Antibody Fv design against a Bacillota carrier domain-containing protein

An exposed isoleucine lies at the heart of this site on a carrier domain-containing protein from Bacillota. It belongs to a helical surface where hydrophobic side chains adjoin several acidic ones. All structures and outcomes here are computed, and none has been checked by experiment.

Target sequence: MMKVSDYILKALQKEYSINSSTNLDEFNYVENGYVDSLGMIQFIVELEDEFNISFSDEEISSSEFQIVGSLIKMVERKINQ

Starting Fv: VH: QVQLQQSGPELVRPGASVKMSCKASGYILYRHETHWVKQRPGQALEWIGMIYALLDVRTLNQKFRGKATLNVDKSSNTAYMQLSSLTSEDSAVYYCARLRNKMNYWGQGTTLTVSS VL: DIQMTQSPASLSASVGETVTITCRASENIDKRLTWYQQKQGKSPQLLVYNANKLAEGVPSRFSGSGSGTQFSLKINSLQPEDFGGYFCQHRDVIRTTFGGGTKLEVK

Predicted structure:
């Protein structure tokens, strides 16, 4: 299983440039125009599949989900559940 | 135990519409994608479309635009497909499925027969 | 749209033989290829995911290989229960395409 942070950053850098100075705890990848509805579904499903997890309605709709650093922590927490 | 239970066989006349159901147990259906697949006797599987109800998103094979309509009822954990303007070409077995890498589940199929 | 070309369309073999079924994608799909077995009158059953990973409960005589555009399913030492239909599938999350299928028949 790939590290959560490595997987998420690799997926986002494919569509969006994230430089080394980016504060991941403040980077909202949704507000920066990265994701349409189909892209979000692909991202969610690929995350769930890679890490064998399932997101709730509350998690997907949260501000936490849209920020790279907090998404990483959310996925790490769900793996350990 | 994950299961997808589909509605029973349908015999309909040309020009009618039919609505098929796919009830999930063992997981929350609307939080995952549900695919629909057609198979005519002795022929290959043909993808119809997908619904991801949590985000209210649908994708359809172009061949089935205007033919198939996909919906989910969250309270009953059931996906539905409606086929309209039926012809003999619509006679087939129809499957619902969750097509994930590890969590790959198929319904048992619904047989549709369109005849006069 | 990604096209999946599966061959052969039909194949005859005896119990104990080894067979190989191939599937070619019209463009690079990495390892996003799935193999199914389908017995007559039944829904498909997962055999292999991610090109080369066996699904739970699938006998080790089945193996998948390939990446990119060229993929194979190999069945070593055929058993009577292995005769039936086989399909490849390109699985993308929001769209998918099936190969044309292979009917494996007893000789």
């Amino acid at each position: 299983m790939m590290k959560v942070s490595d997987y998420i950053l690799k997926a986002l850098q494919k569509e969006y440039s994230i430089n080394s100075s980016t504060n991941l705890d403040e980077f909202n990848y949704v507000e920066n125009g990265y994701v349409d509805s189909l892209g979000m579904i692909q991202f969610i499903v690929e995350l769930e599949d890679e890490f064998n997890i399932s997101f709730s309605d509350e998690e997907i709709s949260s501000s936490e989900f849209q920020i790279v650093g907090s998404l990483i922590k959310m996925v790490e927490r769900k793996i350990n559940q | 135990q994950v299961q997808l239970q589909q509605s029973g066989p349908e015999l309909v006349r040309p020009g009618a519409s039919v609505k098929m159901s796919c009830k999930a147990s063992g997981y929350i259906l609307y939080r995952h994608e549900t695919h629909w697949v057609k198979q005519r006797p002795g022929q290959a599987l043909e993808w119809i479309g997908m619904i991801y109800a949590l985000l209210d998103v649908r994708t359809l094979n172009q061949k089935f635009r205007g033919k198939a309509t996909l919906n989910v009822d969250k309270s009953s954990n059931t996906a539905y497909m409606q086929l309209s303007s039926l012809t003999s070409e619509d006679s087939a077995v129809y499957y619902c499925a969750r097509l994930r890498n590890k969590m790959n589940y198929w319904g048992q199929g619904t047989t549709l027969t369109v005849s006069s | 749209d990604i096209q999946m070309t599966q061959s052969p369309a039909s194949l005859s073999a005896s119990v104990g033989e080894t067979v190989t079924i191939t599937c070619r994608a019209s463009e690079n799909i990495d390892k996003r290829l799935t193999w199914y077995q389908q017995k007559q009158g039944k829904s498909p059953q997962l055999l292999v995911y991610n090109a080369n990973k066996l699904a739970e409960g699938v006998p080790s005589r089945f193996s998948g290989s390939g990446s990119g555009t060229q993929f194979s399913l190999k069945i070593n030492s055929l058993q009577p229960e292995d005769f039936g239909g086989y399909f490849c599938q390109h699985r993308d999350v929001i769209r998918t395409t099936f190969g044309g299928g292979t009917k494996l028949e007893v000789k």

Numbering runs sequentially along each chain rather than by an antibody scheme. The central isoleucine is target I41, initially covered by heavy-chain Y52, L55 and V57 and light-chain I94. Heavy-chain Y30 and R31 engage target D57, while heavy-chain R100 and N101 meet target E48 and D49, respectively. Each candidate is built from and compared with the parent, the best design up to that point.

Light-chain D92→Y/I94→L underperforms in silico. In the parent's CDR-L3, D92 sits near the like charge of target E46, and I94 rests against target L38 and I41. Removing the repulsion looks sensible, but the tyrosine's bulk or the leucine's different branching may cost more than it saves. The model cannot place this candidate reliably, so its contacts are unknown.

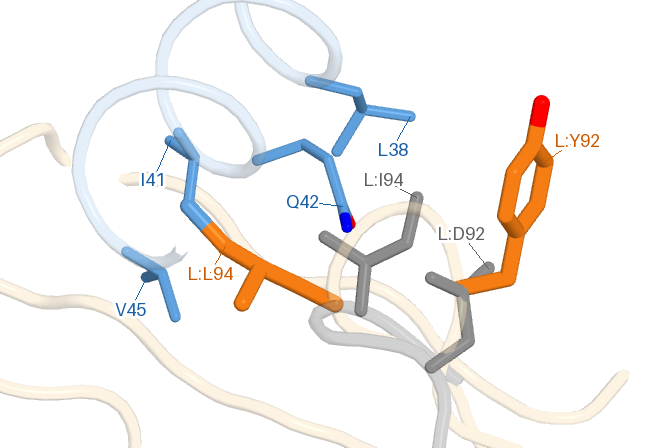
Light-chain D92→Y/I94→L beside target L38, I41, Q42 and V45, with old side chains gray, new ones orange and target residues blue. Dashes in these pictures mark polar contacts in a single prediction; a bond that most other predictions lack is treated as absent in the text.

With heavy-chain L55→G/R100→N, predicted binding is weaker. L55 in CDR-H2 covers target I41, while R100 in CDR-H3 lies against target V45 and forms a salt bridge with E48. Glycine offers no side chain and asparagine is short and neutral, so both roles are probably lost, although no dependable pose is available to confirm it.

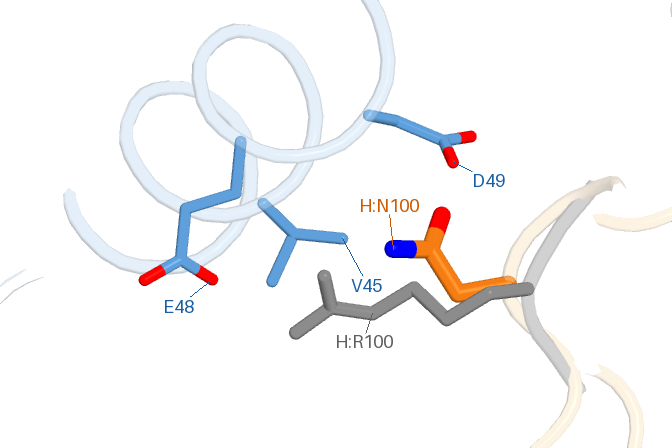
Heavy-chain R100→N, overlaid on the parent's pose, near target V45, E48 and D49.

The calculation strongly disfavors heavy-chain Y30→L/light-chain R32→H, and leaves its placement uncertain. The CDR-H1 tyrosine both leans on and hydrogen bonds to target D57, and the CDR-L1 arginine pairs with target E46. Leucine has no hydroxyl and histidine is mostly uncharged, so each is likely a poorer partner for a carboxylate.

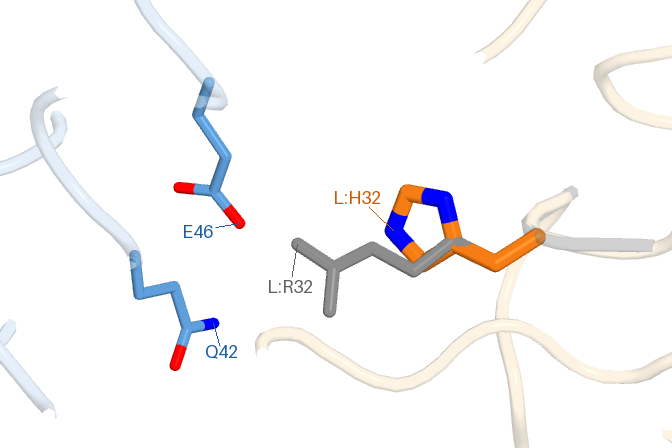
Light-chain R32→H, superimposed on the parent's pose, near target Q42 and E46.

Heavy-chain Y30→I/L54→G is much less likely to bind, by the model. Isoleucine cannot reproduce the tyrosine's hydrogen bond to target D57, and glycine removes the CDR-H2 leucine that lies against target D57 and I60. No trustworthy pose emerges, perhaps because both substitutions withdraw support from the same corner.

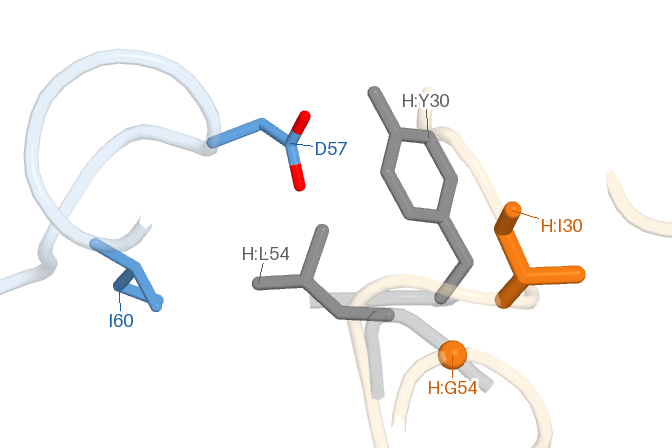
Heavy-chain Y30→I/L54→G with target D57 and I60.

Heavy-chain Y30→W/Y52→K is predicted to destabilize the complex severely. Tryptophan keeps an aromatic ring at position 30, but its size and donor geometry may not suit target D57. Lysine puts a charge where Y52 meets the hydrophobic target I41. With the pose unresolved, either remains a possible cause.

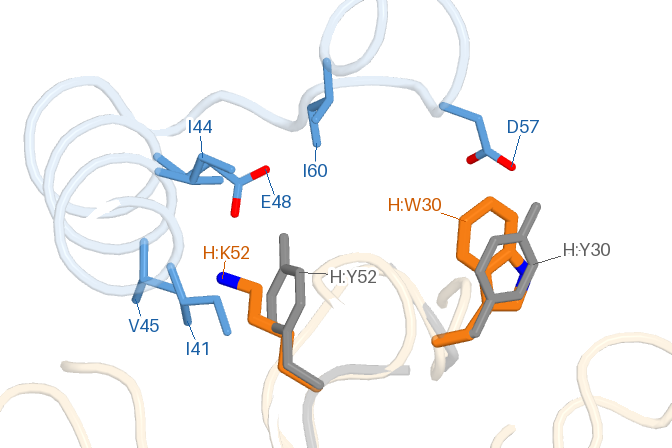
Heavy-chain Y30→W/Y52→K, laid onto the parent's pose, with target I41, I44, V45, E48, D57 and I60.

Heavy-chain Y52→I/M103→N underperforms by a wide margin in silico and yields no reliable pose. Isoleucine is hydrophobic but may not cover target I41 as the tyrosine ring does. M103 only grazes target N52, so any cost there may come from reshaping CDR-H3.

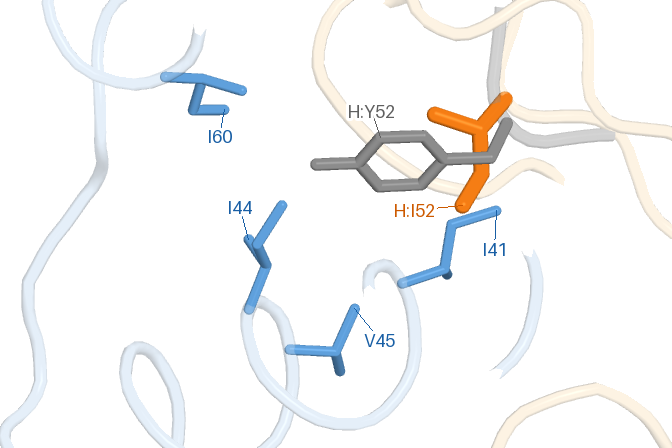
Heavy-chain Y52→I, overlaid on the parent's pose, near target I41, I44, V45 and I60.

For heavy-chain H32→E/V57→Y, predicted binding is far weaker. H32 in CDR-H1 brushes target E48 and S54, so glutamate could bring like charges together. Tyrosine may be too large for the space that V57 occupies against target I41. Both ideas rest on the parent's structure, since the candidate's is uncertain.

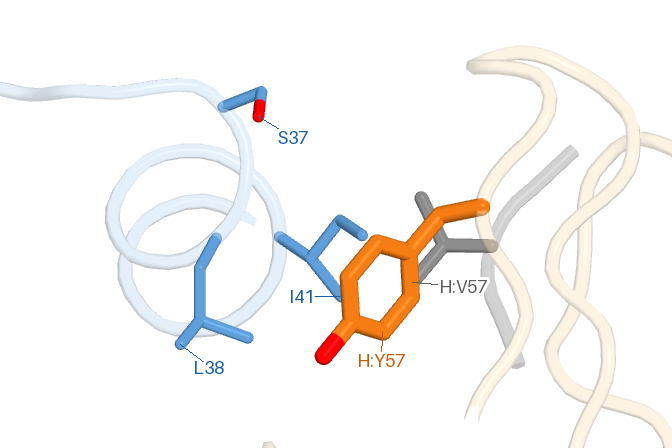
Heavy-chain V57→Y near target S37, L38 and I41.

Heavy-chain K102→R/N104→Q is favored by the calculation. In CDR-H3, K102 makes only glancing contact with target D49, whereas the arginine hydrogen bonds to that residue's backbone. Position 104 has no lasting target contact before or after. Heavy-chain R100 also comes to rest on target D49, and heavy-chain V57 on target L38. The reach of the guanidinium group is a plausible explanation, though it is not tested alone. This candidate becomes the parent.

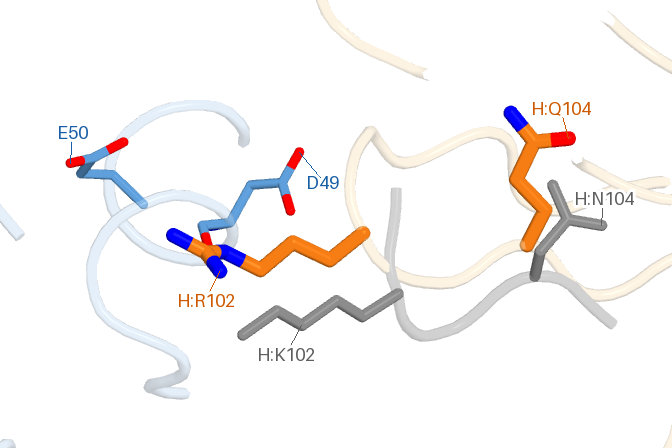
Heavy-chain K102→R/N104→Q near target D49 and E50.

Heavy-chain H32→Y/N101→A outperforms that parent in silico. The longer tyrosine turns a marginal contact into a hydrogen bond with target S54. Alanine gives up the asparagine's side-chain hydrogen bond and packing with target D49 but keeps the backbone hydrogen bond, suggesting that the side chain is dispensable. Heavy-chain R31 also gains hydrogen bonds to target S54 and the F55 backbone. Both substitutions are carried forward.

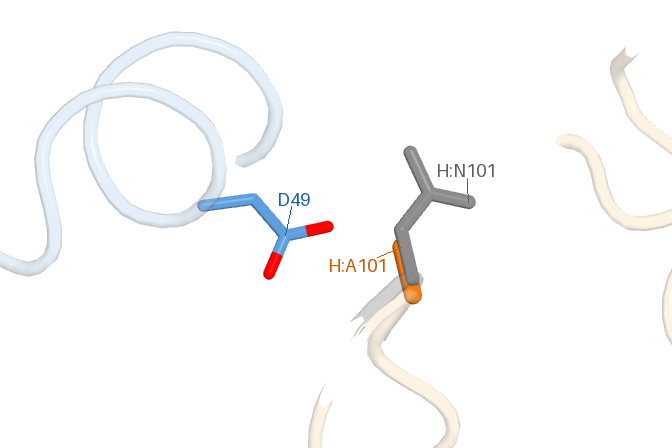
Heavy-chain N101→A beside target D49.

Heavy-chain R31→D/light-chain D92→P is heavily disfavored by the calculation, with no credible pose. The arginine runs along target S54, F55 and S56 and forms a salt bridge with D57, which an aspartate would probably repel. Proline removes the light-chain aspartate's hydrogen bond to target Q42 and may distort CDR-L3, even as it relieves the repulsion from target E46.

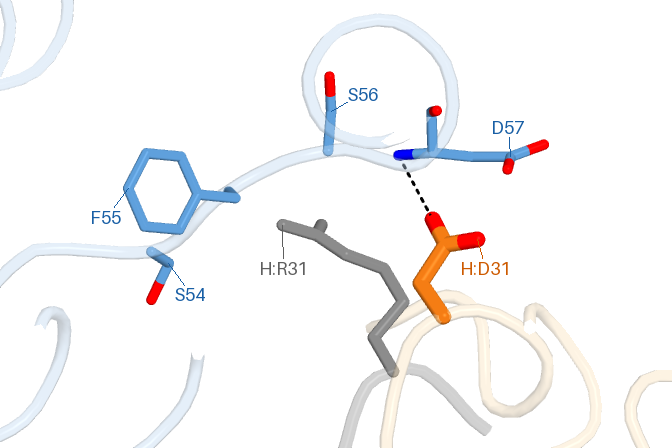
Heavy-chain R31→D beside target S54, F55, S56 and D57.

By the model, heavy-chain Y32→D/V57→E is far less likely to bind. Aspartate is probably too short to keep the tyrosine's hydrogen bond to target S54, and glutamate places a charge where valine meets target L38 and I41. The pose is undetermined, but extra negative charge is an unpromising match for this acidic site.

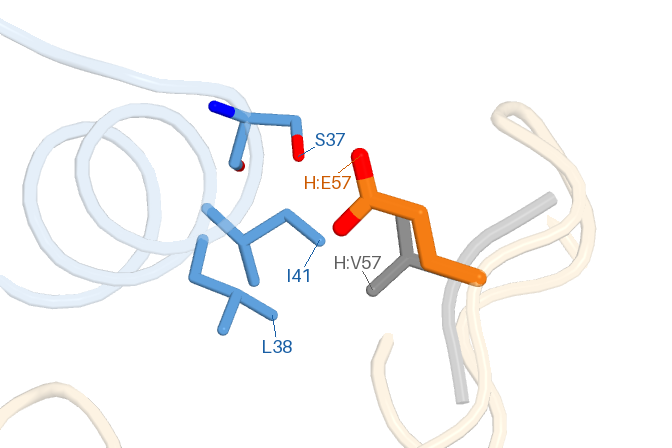
Heavy-chain V57→E, placed on the parent's pose, near target S37, L38 and I41.

Heavy-chain R31→E/Y52→L is predicted to destabilize the complex greatly, and cannot be positioned with confidence. The charge facing target D57 is reversed again, this time on a longer side chain, and the ring against target I41 gives way to a smaller aliphatic group. Repulsion and poorer coverage could both contribute.

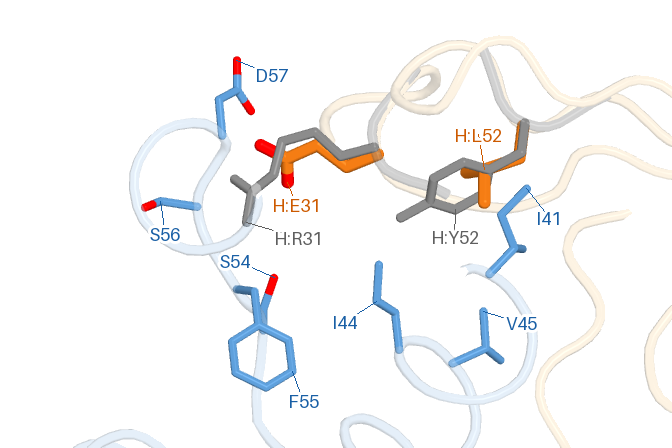
Heavy-chain R31→E/Y52→L, overlaid on the parent's pose, with target I41, I44, V45 and S54 through D57.

Predicted binding is weaker for heavy-chain L55→M/T59→W. Methionine keeps the leucine's contact with target I41 and extends to S37 and M40, while tryptophan rests on target L38 as threonine does. These contacts do not explain the decline, and touching more of the target is evidently no guarantee of improvement.

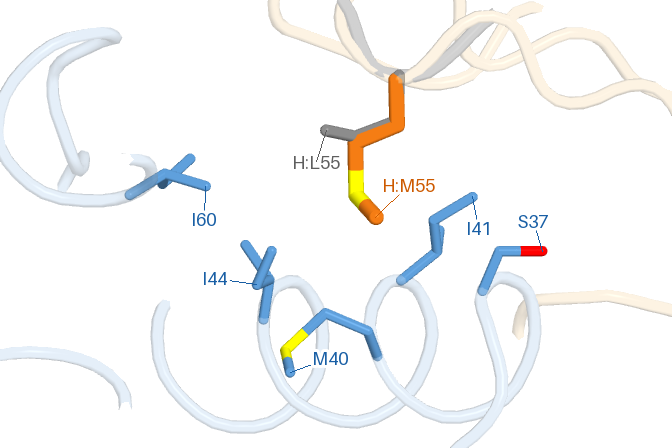
Heavy-chain L55→M with target S37, M40, I41, I44 and I60.

Heavy-chain Y32→R/L54→V falls far below the parent in silico. Arginine retains the hydrogen bond to target S54 and adds a salt bridge with E48. Valine, however, loses the leucine's contact with target I60 and only skims D57. Heavy-chain R31 also loses its hydrogen bond to target S54, although light-chain I94 gains contact with target I41 and light-chain D92 no longer lies close to target E46. Uncovering target I60 may outweigh the gains, but the arginine could also be at fault.

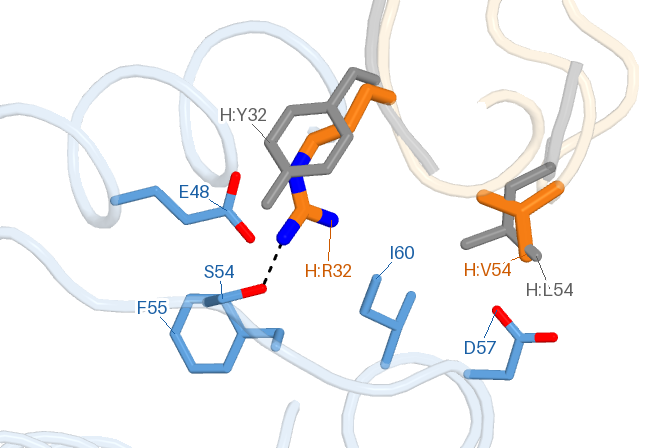
Heavy-chain Y32→R/L54→V with target E48, S54, F55, D57 and I60.

Heavy-chain L54→R/light-chain R32→K is more likely to bind, by the model. The heavy-chain arginine preserves the contact with target I60 while adding a salt bridge to D57 and a hydrogen bond to the F55 backbone. A long hydrocarbon stem with a charged tip seems well suited to this boundary between nonpolar and acidic surface. Light-chain R32, which in this parent lies near the like charge of target K14, becomes a lysine paired with target E46. Heavy-chain R31 loses its hydrogen bonds to target S54 and F55. Either substitution could account for the gain, and both pass into the new parent.

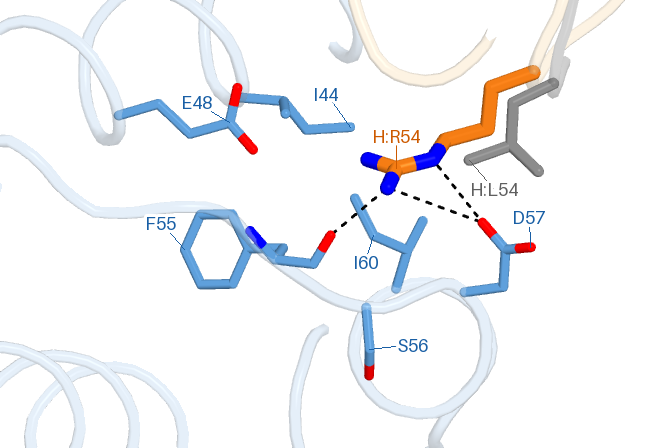
Heavy-chain L54→R with target I44, E48, F55, S56, D57 and I60.

The calculation sharply disfavors heavy-chain Y30→L/Y52→W. Leucine makes no persistent target contact, forfeiting the tyrosine's hold on target D57. Tryptophan stays on target I41 and reaches V45 as well, while heavy-chain R54 shifts its packing from target I60 to D57. The losses around target D57 and I60 probably matter more than the wider aromatic contact.

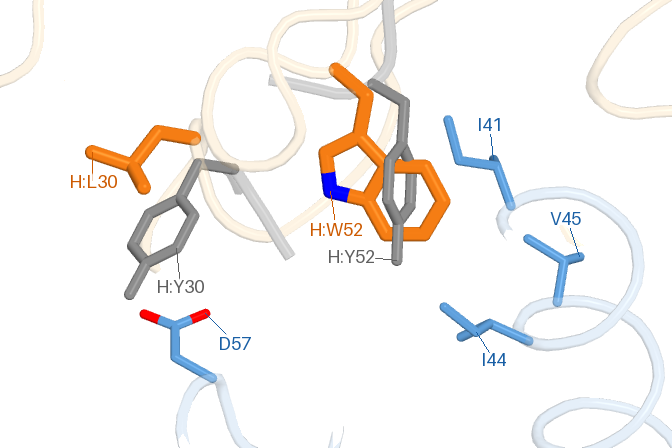
Heavy-chain Y30→L/Y52→W with target I41, I44, V45 and D57.

Heavy-chain L55→F/A101→I is predicted to destabilize the complex. Phenylalanine adds target I44 to the existing I41 contact, but isoleucine loses the alanine's backbone hydrogen bond to target D49. Heavy-chain R31 and Y52 gain contacts, while heavy-chain V57 leaves target I41 and light-chain K32 loses its salt bridge to target E46. The added bulk may shift how the Fv sits.

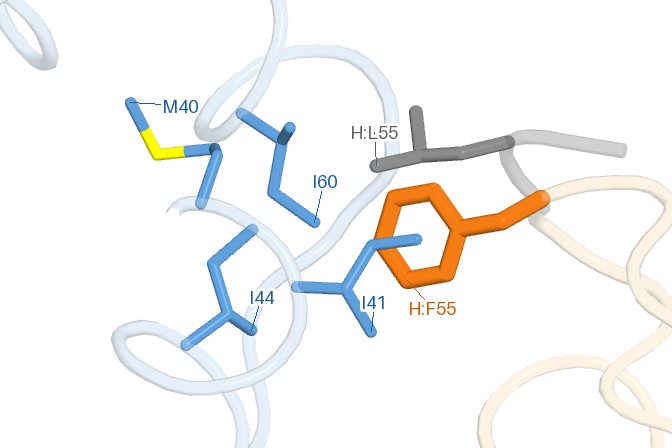
Heavy-chain L55→F with target M40, I41, I44 and I60.

The best design overall carries heavy-chain H32→Y/L54→R/N101→A/K102→R/N104→Q and light-chain R32→K. It far outperforms the starting Fv in silico, with moderate confidence in the predicted interface.

Final Fv: VH: QVQLQQSGPELVRPGASVKMSCKASGYILYRYETHWVKQRPGQALEWIGMIYARLDVRTLNQKFRGKATLNVDKSSNTAYMQLSSLTSEDSAVYYCARLRARMQYWGQGTTLTVSS VL: DIQMTQSPASLSASVGETVTITCRASENIDKKLTWYQQKQGKSPQLLVYNANKLAEGVPSRFSGSGSGTQFSLKINSLQPEDFGGYFCQHRDVIRTTFGGGTKLEVK

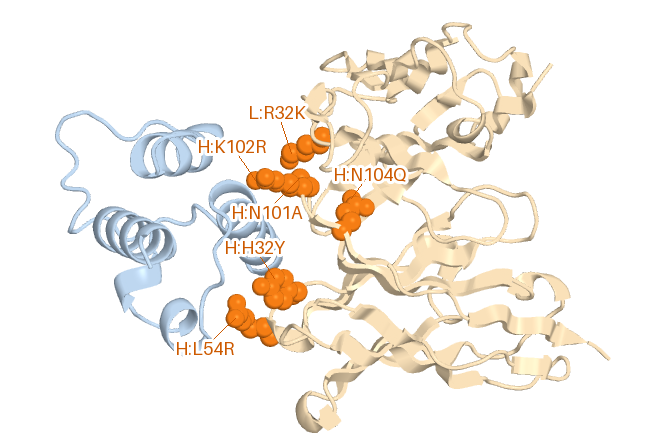
The final complex, with the target pale blue, the binder pale orange and side chains that differ from the start as orange spheres.

The predictions favor a closely fitted hydrophobic center. Heavy-chain Y52, L55 and V57 cover target I41, light-chain V93 spans target I41, Q42 and V45, and light-chain I94 meets target L38. Around this, they favor positive side chains facing the acids: heavy-chain R54 at target D57, with its stem on I60, heavy-chain R100 at target E48, light-chain K32 at target E46 and light-chain R91 at target D49. Tyrosines at heavy-chain 30 and 32 supply hydrogen bonds to target D57 and S54, and a small residue at heavy-chain 101 accommodates a backbone hydrogen bond to target D49. Arginine at heavy-chain 102 belongs to a favored pair, although its contact does not persist in the final model.

The predictions argue against acids at heavy-chain 31, 32 or 57, against shortening heavy-chain 54 or 100, and against replacing heavy-chain Y30 or Y52. Larger side chains around the hydrophobic center bring no computed benefit in the combinations tried, nor does removing light-chain D92, which hydrogen bonds to target Q42 despite lying near E46. Because every candidate carries paired substitutions, these preferences for individual positions remain inferences.